Stepwise changes to a minibinder for ribonuclease P protein

Target, the ribonuclease P protein component from Eubacteriales: MSEFITLKDNRDFSRLYRRGKSFVSPVLVTYVIKNKSDNLRFGITTGKKVGKAVKRTRARRVIRAAYYQLYNDLKPGYDFVFVARSKTPFVKSQKVYDAMKNHLESAGVLKK

Starting binder, 71 residues: QYVYDPDASPELIALADRFFEELERMPEEPDPDDPDGPDGSSRELSDEAADALNRLVDGIEAYFEAKEAAQ

The predicted pose of the binder on its target:
Amino acid sequence: MSEFITLKDNRDFSRLYRRGKSFVSPVLVTYVIKNKSDNLRFGITTGKKVGKAVKRTRARRVIRAAYYQLYNDLKPGYDFVFVARSKTPFVKSQKVYDAMKNHLESAGVLKK
Amino acid sequence: QYVYDPDASPELIALADRFFEELERMPEEPDPDDPDGPDGSSRELSDEAADALNRLVDGIEAYFEAKEAAQ
């Protein structure tokens, strides 16, 4: 569990955007799709609307931290893309965690 | 909260199609350890793709807010 599998290929991100279920909140967008393995894989998307490089780095870090906290609660076999929004680097990390948890619950991918 | 919900408006579908068009135009970059993603888990969109995604996300948010307000 010390290493997390990430999406590396533009085609993996595109598949999530095109075919995945989407969940939107002011601080986070989450895309979820079932994959064909037992692995969990994730990617993070940023853009200039999030801010300068420092802000984009914080956005990624708070998103990654939220995912790592929820990781053991996830059902196997899903790919995720998390998209930072303009507010993401400016909120407390707990708000990103709460949004992510809500999205994953709505997607039905949390173990209960 | 699905972009391609059967009830999705033509405007949302057009926004999604615009985003996918811009996404397809992005060059495939071999895993840049992009300064914003030290483990390679991140993808920075082109300016055009990022703008299209922001418009799509704003449209999705407005669509669901309007549906909930109509209750």

The target site comprised a strand running from Gly43 to Thr46, nearby strand residues including Val24 and Val29, and helical surfaces bearing Asn10, Phe13 and Tyr17. It was rich in basic residues, among them Arg18, Lys48, Lys49, Arg56, Arg60, Arg64 and Arg85.

All structures and shifts in binding were predicted computationally, and none was confirmed by measurement. Each step altered the best design so far, termed the reference. The first reference was the starting binder, which could not be placed reliably on the target.

Step 1. Introducing E44L was predicted to raise binding greatly. The binder now adopted a defined pose, with Leu44 in its strand resting against target Gly47 and Arg56. Leucine probably suited the glycine backbone and the aliphatic stem of the arginine better than a carboxylate, which is costly to bury. The change was carried forward.

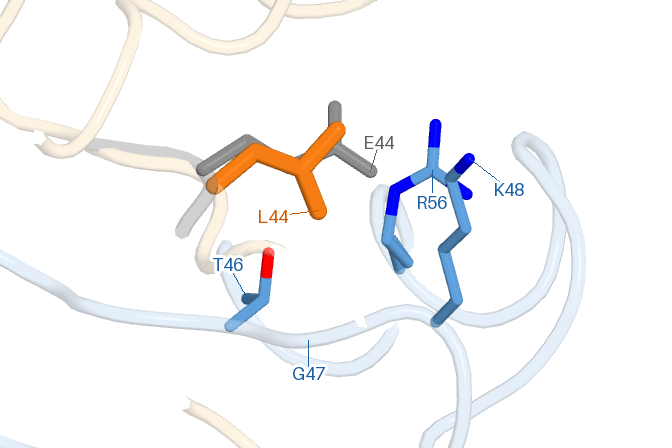
E44L, with the old side chain in gray, the new in orange, and target Thr46, Gly47, Lys48 and Arg56 in blue. These views use one predicted model apiece and draw its polar contacts as dashes; some don't hold up in repeat predictions, and the text doesn't count them.

Step 2. The binder bearing F19S and R43S was predicted to engage the target far less tightly than the reference. No reliable pose remained. Phe19, in the first helix, had lain against target Tyr17, while strand residue Arg43 had contacted target Phe13 and hydrogen-bonded to Asn10 and the Lys8 backbone. Serine was probably too small for one or both roles, and the pair was discarded.

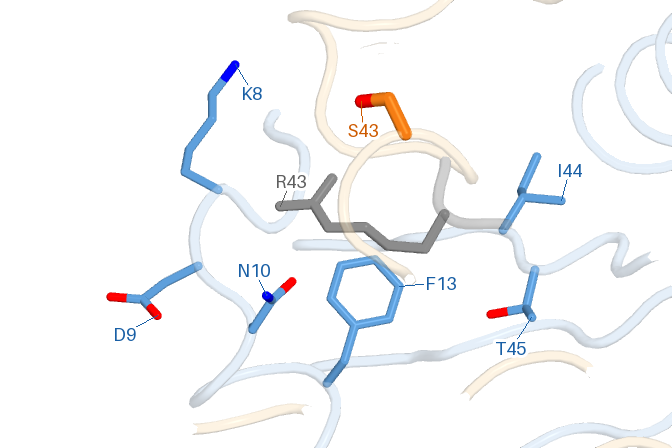
R43S, with target Lys8, Asn10, Phe13 and Ile44.

Step 3. When R43Y and V57I were introduced, predicted binding improved. Tyr43 preserved the backbone pairing with target Ile44 and Thr46, laid its ring against Asp9, Asn10 and Phe13, and hydrogen-bonded to the backbones of Lys8 and Asp9. In the second helix, Ile57 touched only target Val29, whereas valine had also reached Val24 and Arg85. The aromatic packing may have helped, but the two effects were not separated. Both changes were kept.

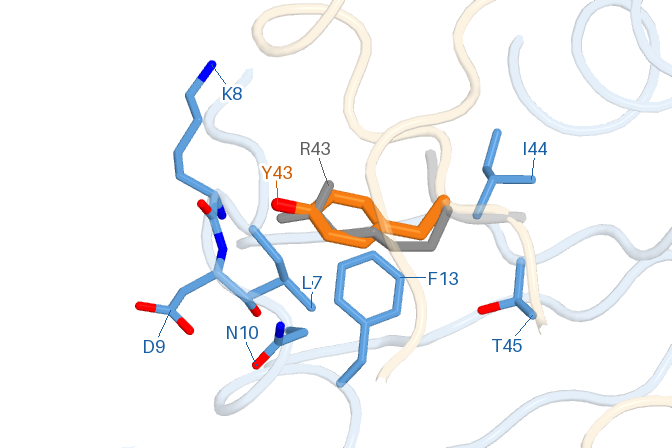
R43Y, with target Lys8, Asp9, Asn10 and Phe13.

Step 4. Swapping in E11A and S42G gave a much weaker predicted binder. Its placement became uncertain. Glu11, in the first helix, had made no lasting target contact, whereas Ser42 had touched target Arg60. Glycine may have loosened the binder's strand, although an effect of E11A could not be excluded. Neither was kept.

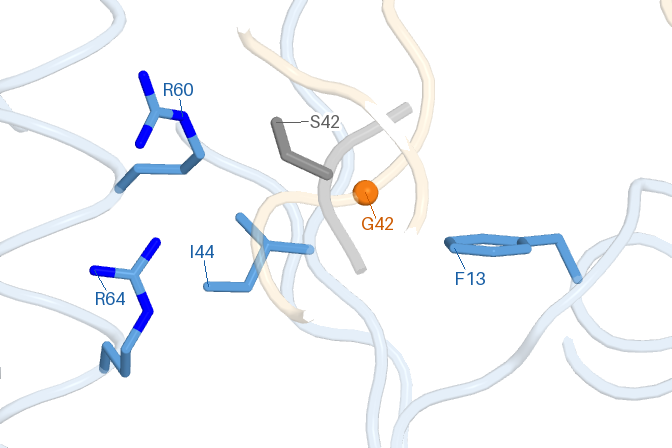
S42G, with target Phe13, Ile44, Arg60 and Arg64.

Step 5. The combination of I13Q and D31E fell far below the reference in predicted binding. Position 13, in the first helix, had no stable contact in either form. Loop residue Asp31 had formed salt bridges with target Arg56 and Arg60, but Glu31 formed neither, suggesting that geometry mattered as well as charge. Binder Glu28 also lost its hold on target Phe13 and Tyr17. Despite new salt bridges elsewhere, the pair was dropped.

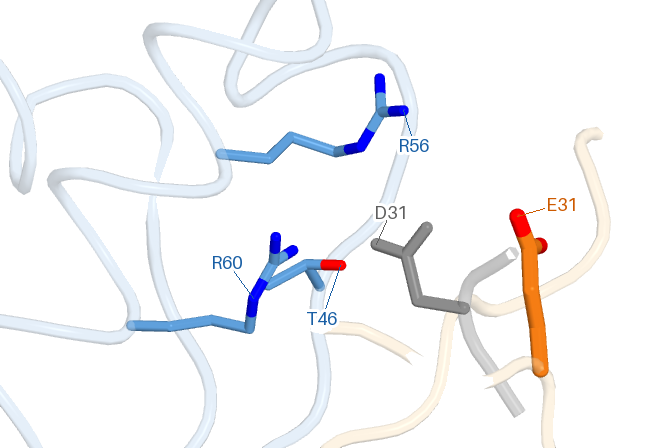
D31E, with target Thr46, Arg56 and Arg60.

Step 6. After E28P, the binder was expected to bind more loosely. Loop residue Glu28 had lain against target Phe13 and Tyr17 and hydrogen-bonded to Tyr17 and Thr45. Proline retained only a backbone hydrogen bond to target Asn10, presumably lacking both the reach and the polar tip, and binder Tyr43 lost contact with target Asp9. The reference stood.

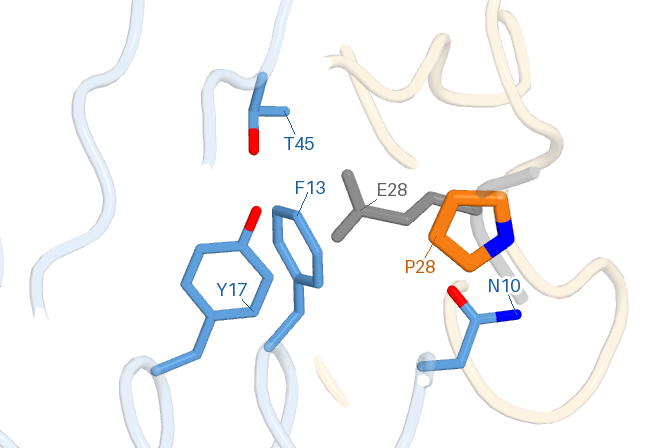
E28P, with target Asn10, Phe13, Tyr17 and Thr45.

Step 7. Introducing V3L and L53V was predicted to lower binding sharply. The variant had no dependable pose. Val3, in the N-terminal loop, had made no persistent contact, and Leu53, in the second helix, had only grazed target Tyr31 and Val83, so the contacts did not explain the loss. Both changes were discarded.

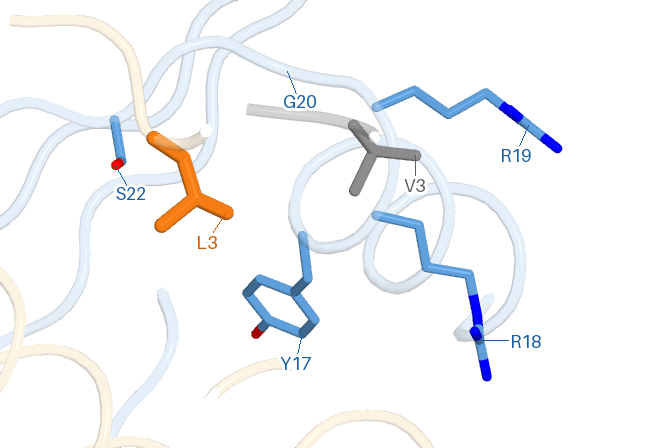
V3L, with the variant laid onto the earlier design's pose, near target Tyr17, Arg18, Arg19, Gly20 and Ser22.

Step 8. The binder bearing S41G was predicted to engage the target more tightly than the reference. Just ahead of the strand, Gly41 gave up the serine's contact with target Thr6 but kept its backbone hydrogen bonding to Ile44. Binder Asp51 gained a salt bridge to target Lys48, while binder Asp34, Asp36 and Asp39 lost salt bridges. Glycine's backbone freedom may have eased entry into the strand. The change was retained.

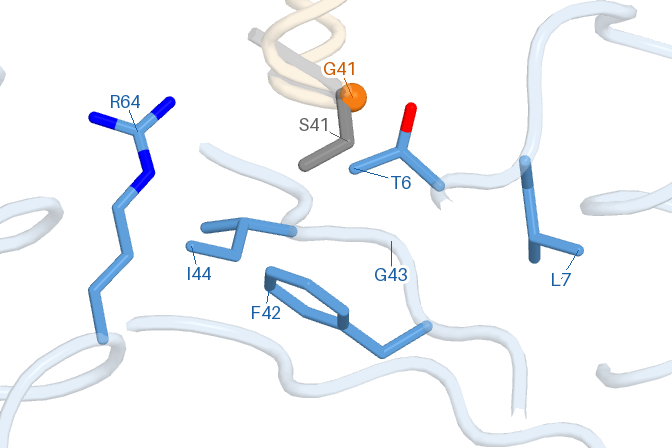
S41G, with target Thr6, Gly43, Ile44 and Arg64.

Step 9. When D5E was introduced, predicted binding was essentially unchanged. Neither acid at this loop position made a lasting target contact. The salt bridge from binder Asp51 to target Lys48 disappeared, which suggested that it contributed little. The change was not adopted.

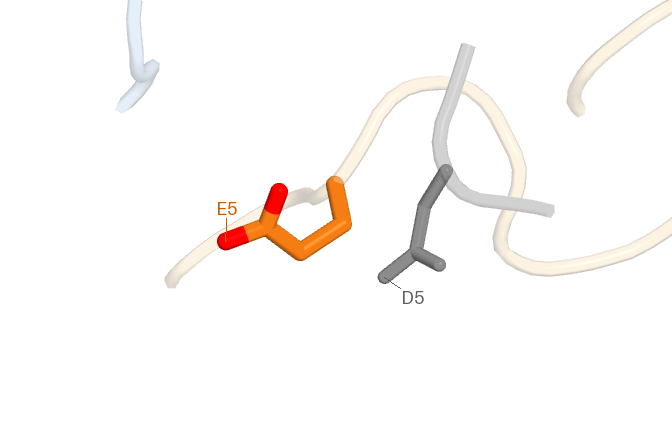
D5E, with the old binder laid onto the new pose and no target residue close enough to draw.

Step 10. Swapping in F19L gave a weaker predicted binder. Leu19 still met target Tyr17 from the first helix, but probably matched the ring less well than phenylalanine had. Binder Glu24 lost its salt bridge to target Arg18, and binder Glu28 its hydrogen bond to target Thr45, although some contacts formed elsewhere. Phe19 stayed.

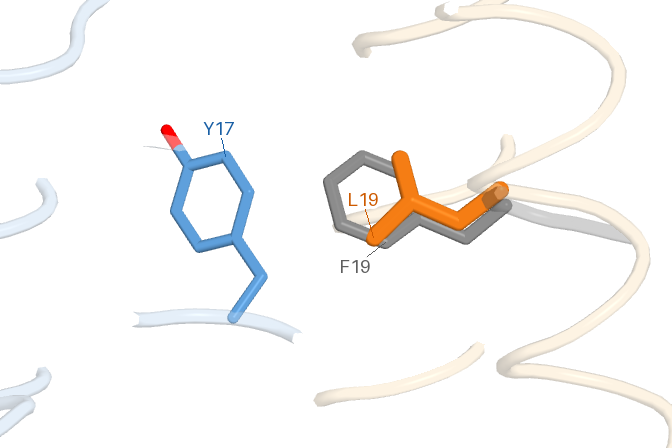
F19L, with target Tyr17.

Step 11. The I57D variant greatly underperformed the reference in predicted binding. Ile57 had rested on target Val29, and with aspartate in its place no reliable pose was found. Both valine and isoleucine had supported a pose, so this part of the second helix seemed to need a nonpolar side chain. The change was rejected.

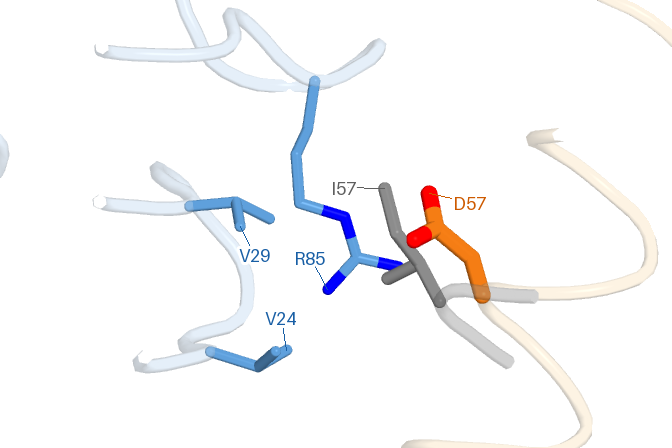
I57D, with the variant laid onto the earlier design's pose, near target Val24, Val29 and Arg85.

Step 12. After F20Y and D33A, the binder was expected to bind far more loosely. Tyr20, in the first helix, preserved the packing against target Tyr17 and Arg18 and added a hydrogen bond to the Tyr17 backbone. In the loop, Ala33 lost the aspartate's contacts with target Ala53, Arg56 and Arg60, including the Arg56 salt bridge. Binder Glu28 also left target Phe13 and Tyr17. Loss of a loop anchor was a plausible cause, though D33A was not tested alone. Neither change was kept.

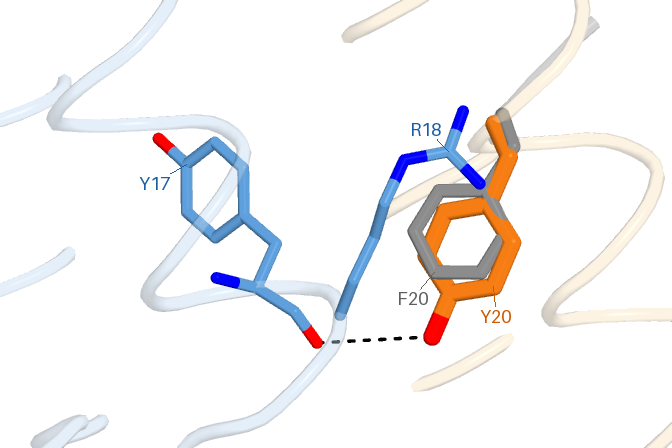
F20Y, with target Tyr17 and Arg18.

Step 13. Introducing E24D and N54Q was predicted to raise binding. Asp24 maintained the first helix's salt bridge to target Arg18. In the second helix, Asn54 had packed against target Lys49, whereas Gln54 only brushed Lys49 and Arg85, and binder Asp58 lost its salt bridge to that arginine. These contacts did not account for the gain. Both changes entered the reference.

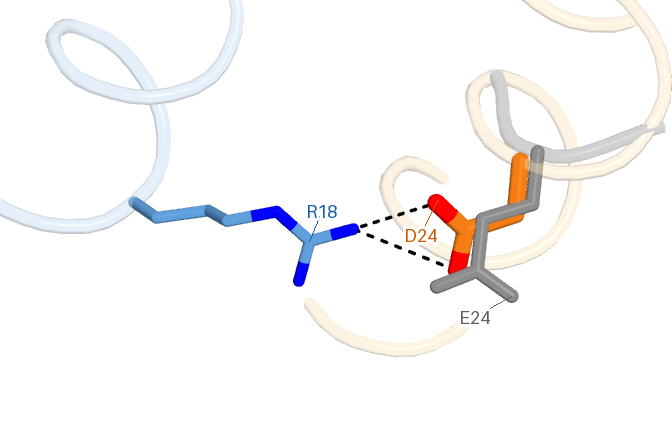
E24D, with target Arg18.

Step 14. The binder bearing D31F was predicted to engage the target far less tightly than the reference. Phe31 made no stable contact in place of the salt bridges to target Arg56 and Arg60. Binder Pro27 and Glu28 also lost contacts with target Asn10, Phe13 and Tyr17. Together with step 5, this suggested that a short acidic side chain held the surrounding loop in position. Asp31 was retained.

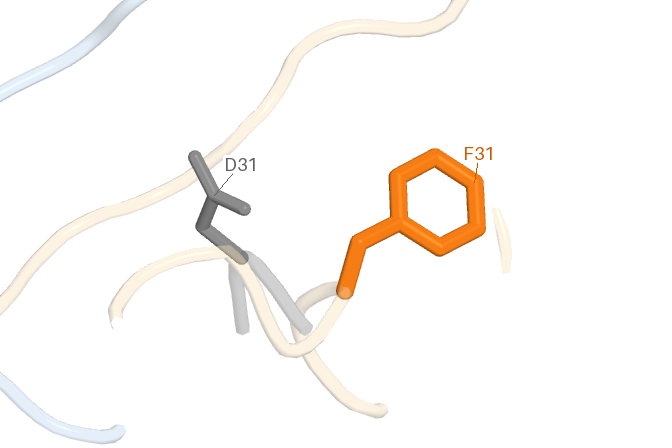
D31F, with the old binder laid onto the new pose and no target residue close enough to draw.

Step 15. When E28I and L44Y were introduced, predicted binding weakened. Ile28 lay against target Asn10, Phe13, Tyr17 and Thr45 but could not reproduce the glutamate's hydrogen bonds. Tyr44 met target Gly47 and Arg56 as leucine had. The missing bonds, the bulkier strand residue or both could have been responsible, and the pair was dropped.

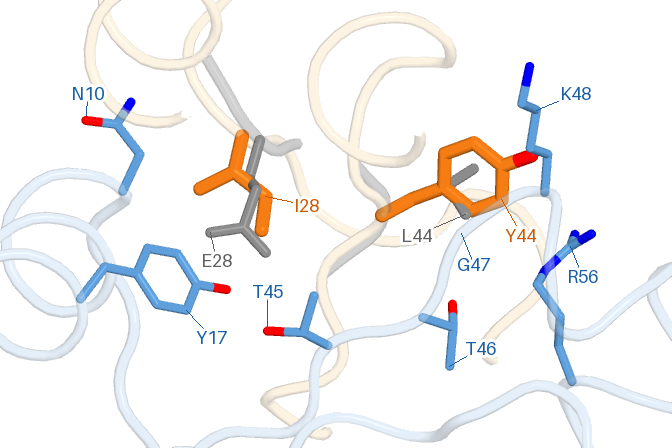
E28I and L44Y, with target Asn10, Tyr17, Thr45, Gly47 and Arg56.

Step 16. Swapping in D5E and D7G left predicted binding about equal to that of the reference. Neither loop position contacted the target persistently before or after, consistent with the tolerance seen in step 9. The reference was unchanged.

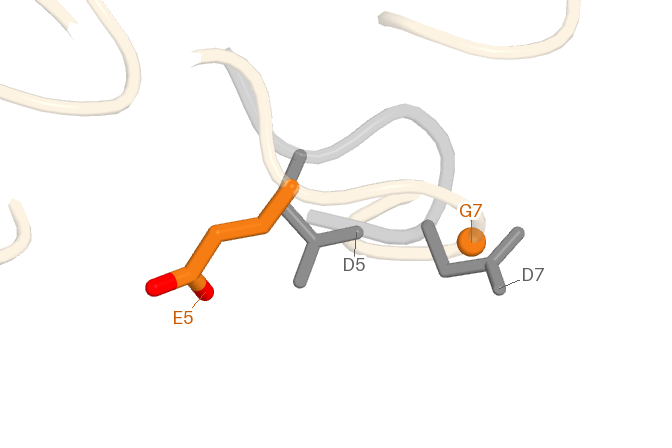
D5E and D7G, with no target residue close enough to draw.

Step 17. The D58E variant roughly matched the reference in predicted binding. Asp58, in the second helix, had only skimmed target Arg85, and Glu58 made no lasting contact, so there was apparently little to lose. The change was not adopted.

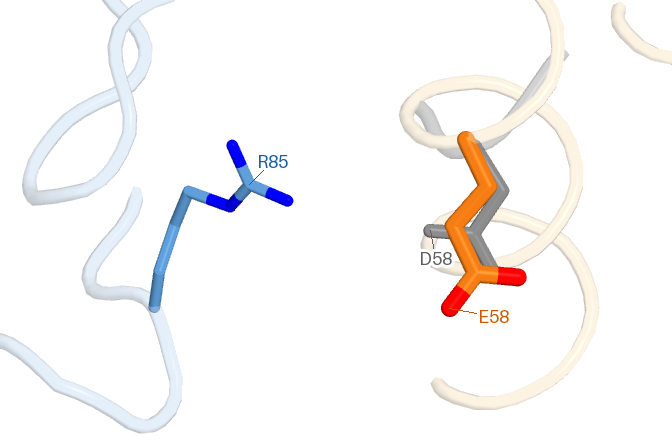
D58E, with target Arg85.

Step 18. After E28Q and Y43M, the binder was expected to bind more loosely. Gln28 shifted from target Phe13, Tyr17 and Thr45 toward Lys8, Asp9 and Asn10. Met43 kept the strand pairing and touched target Asn10, Phe13 and Tyr17, but lacked the tyrosine's hydrogen bonds to the Lys8 and Asp9 backbones. Either rearrangement could have contributed, and neither change was kept.

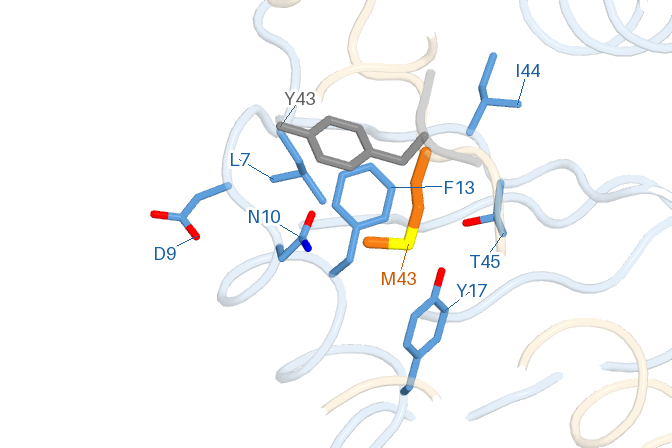
Y43M, with target Asp9, Asn10, Phe13 and Tyr17.

The best design overall came from step 13 and carried E24D, S41G, R43Y, E44L, N54Q and V57I. It had a confidently modelled interface and was predicted to bind far better than the starting binder.

Final binder: QYVYDPDASPELIALADRFFEELDRMPEEPDPDDPDGPDGGSYLLSDEAADALQRLIDGIEAYFEAKEAAQ

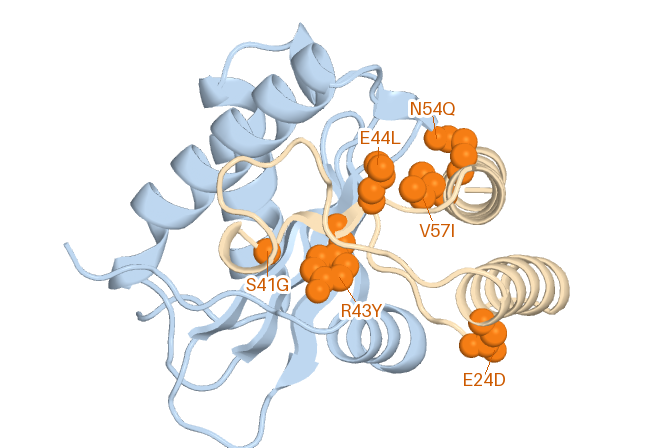
The final complex, with the target in pale blue, the binder in pale orange and side chains that differ from the start as orange spheres.

The predictions favored a binder that paired its backbone with target Ile44 and Thr46, using glycine at binder position 41 and leucine at 44. Tyrosine at 43 supplied packing and hydrogen bonds, although its benefit was never isolated. In the preceding loop, they favored Glu28 against target Phe13, Tyr17 and Thr45, and short acids at binder positions 31 and probably 33 facing target Arg56 and Arg60. The binder's helices contributed aromatic Phe19 and Phe20 against target Tyr17, an acid at position 24 beside target Arg18, and a nonpolar residue at 57 on target Val29.

The predictions disfavored acids at binder positions 44 and 57, loss of the ring at 19, and every variant that replaced Glu28 or Asp31, even conservatively, although most of those carried a second change. The changes tried at binder positions 5, 7 and 58 made little predicted difference. Despite the basic site, the placement of acidic groups appeared to matter more than the number of salt bridges.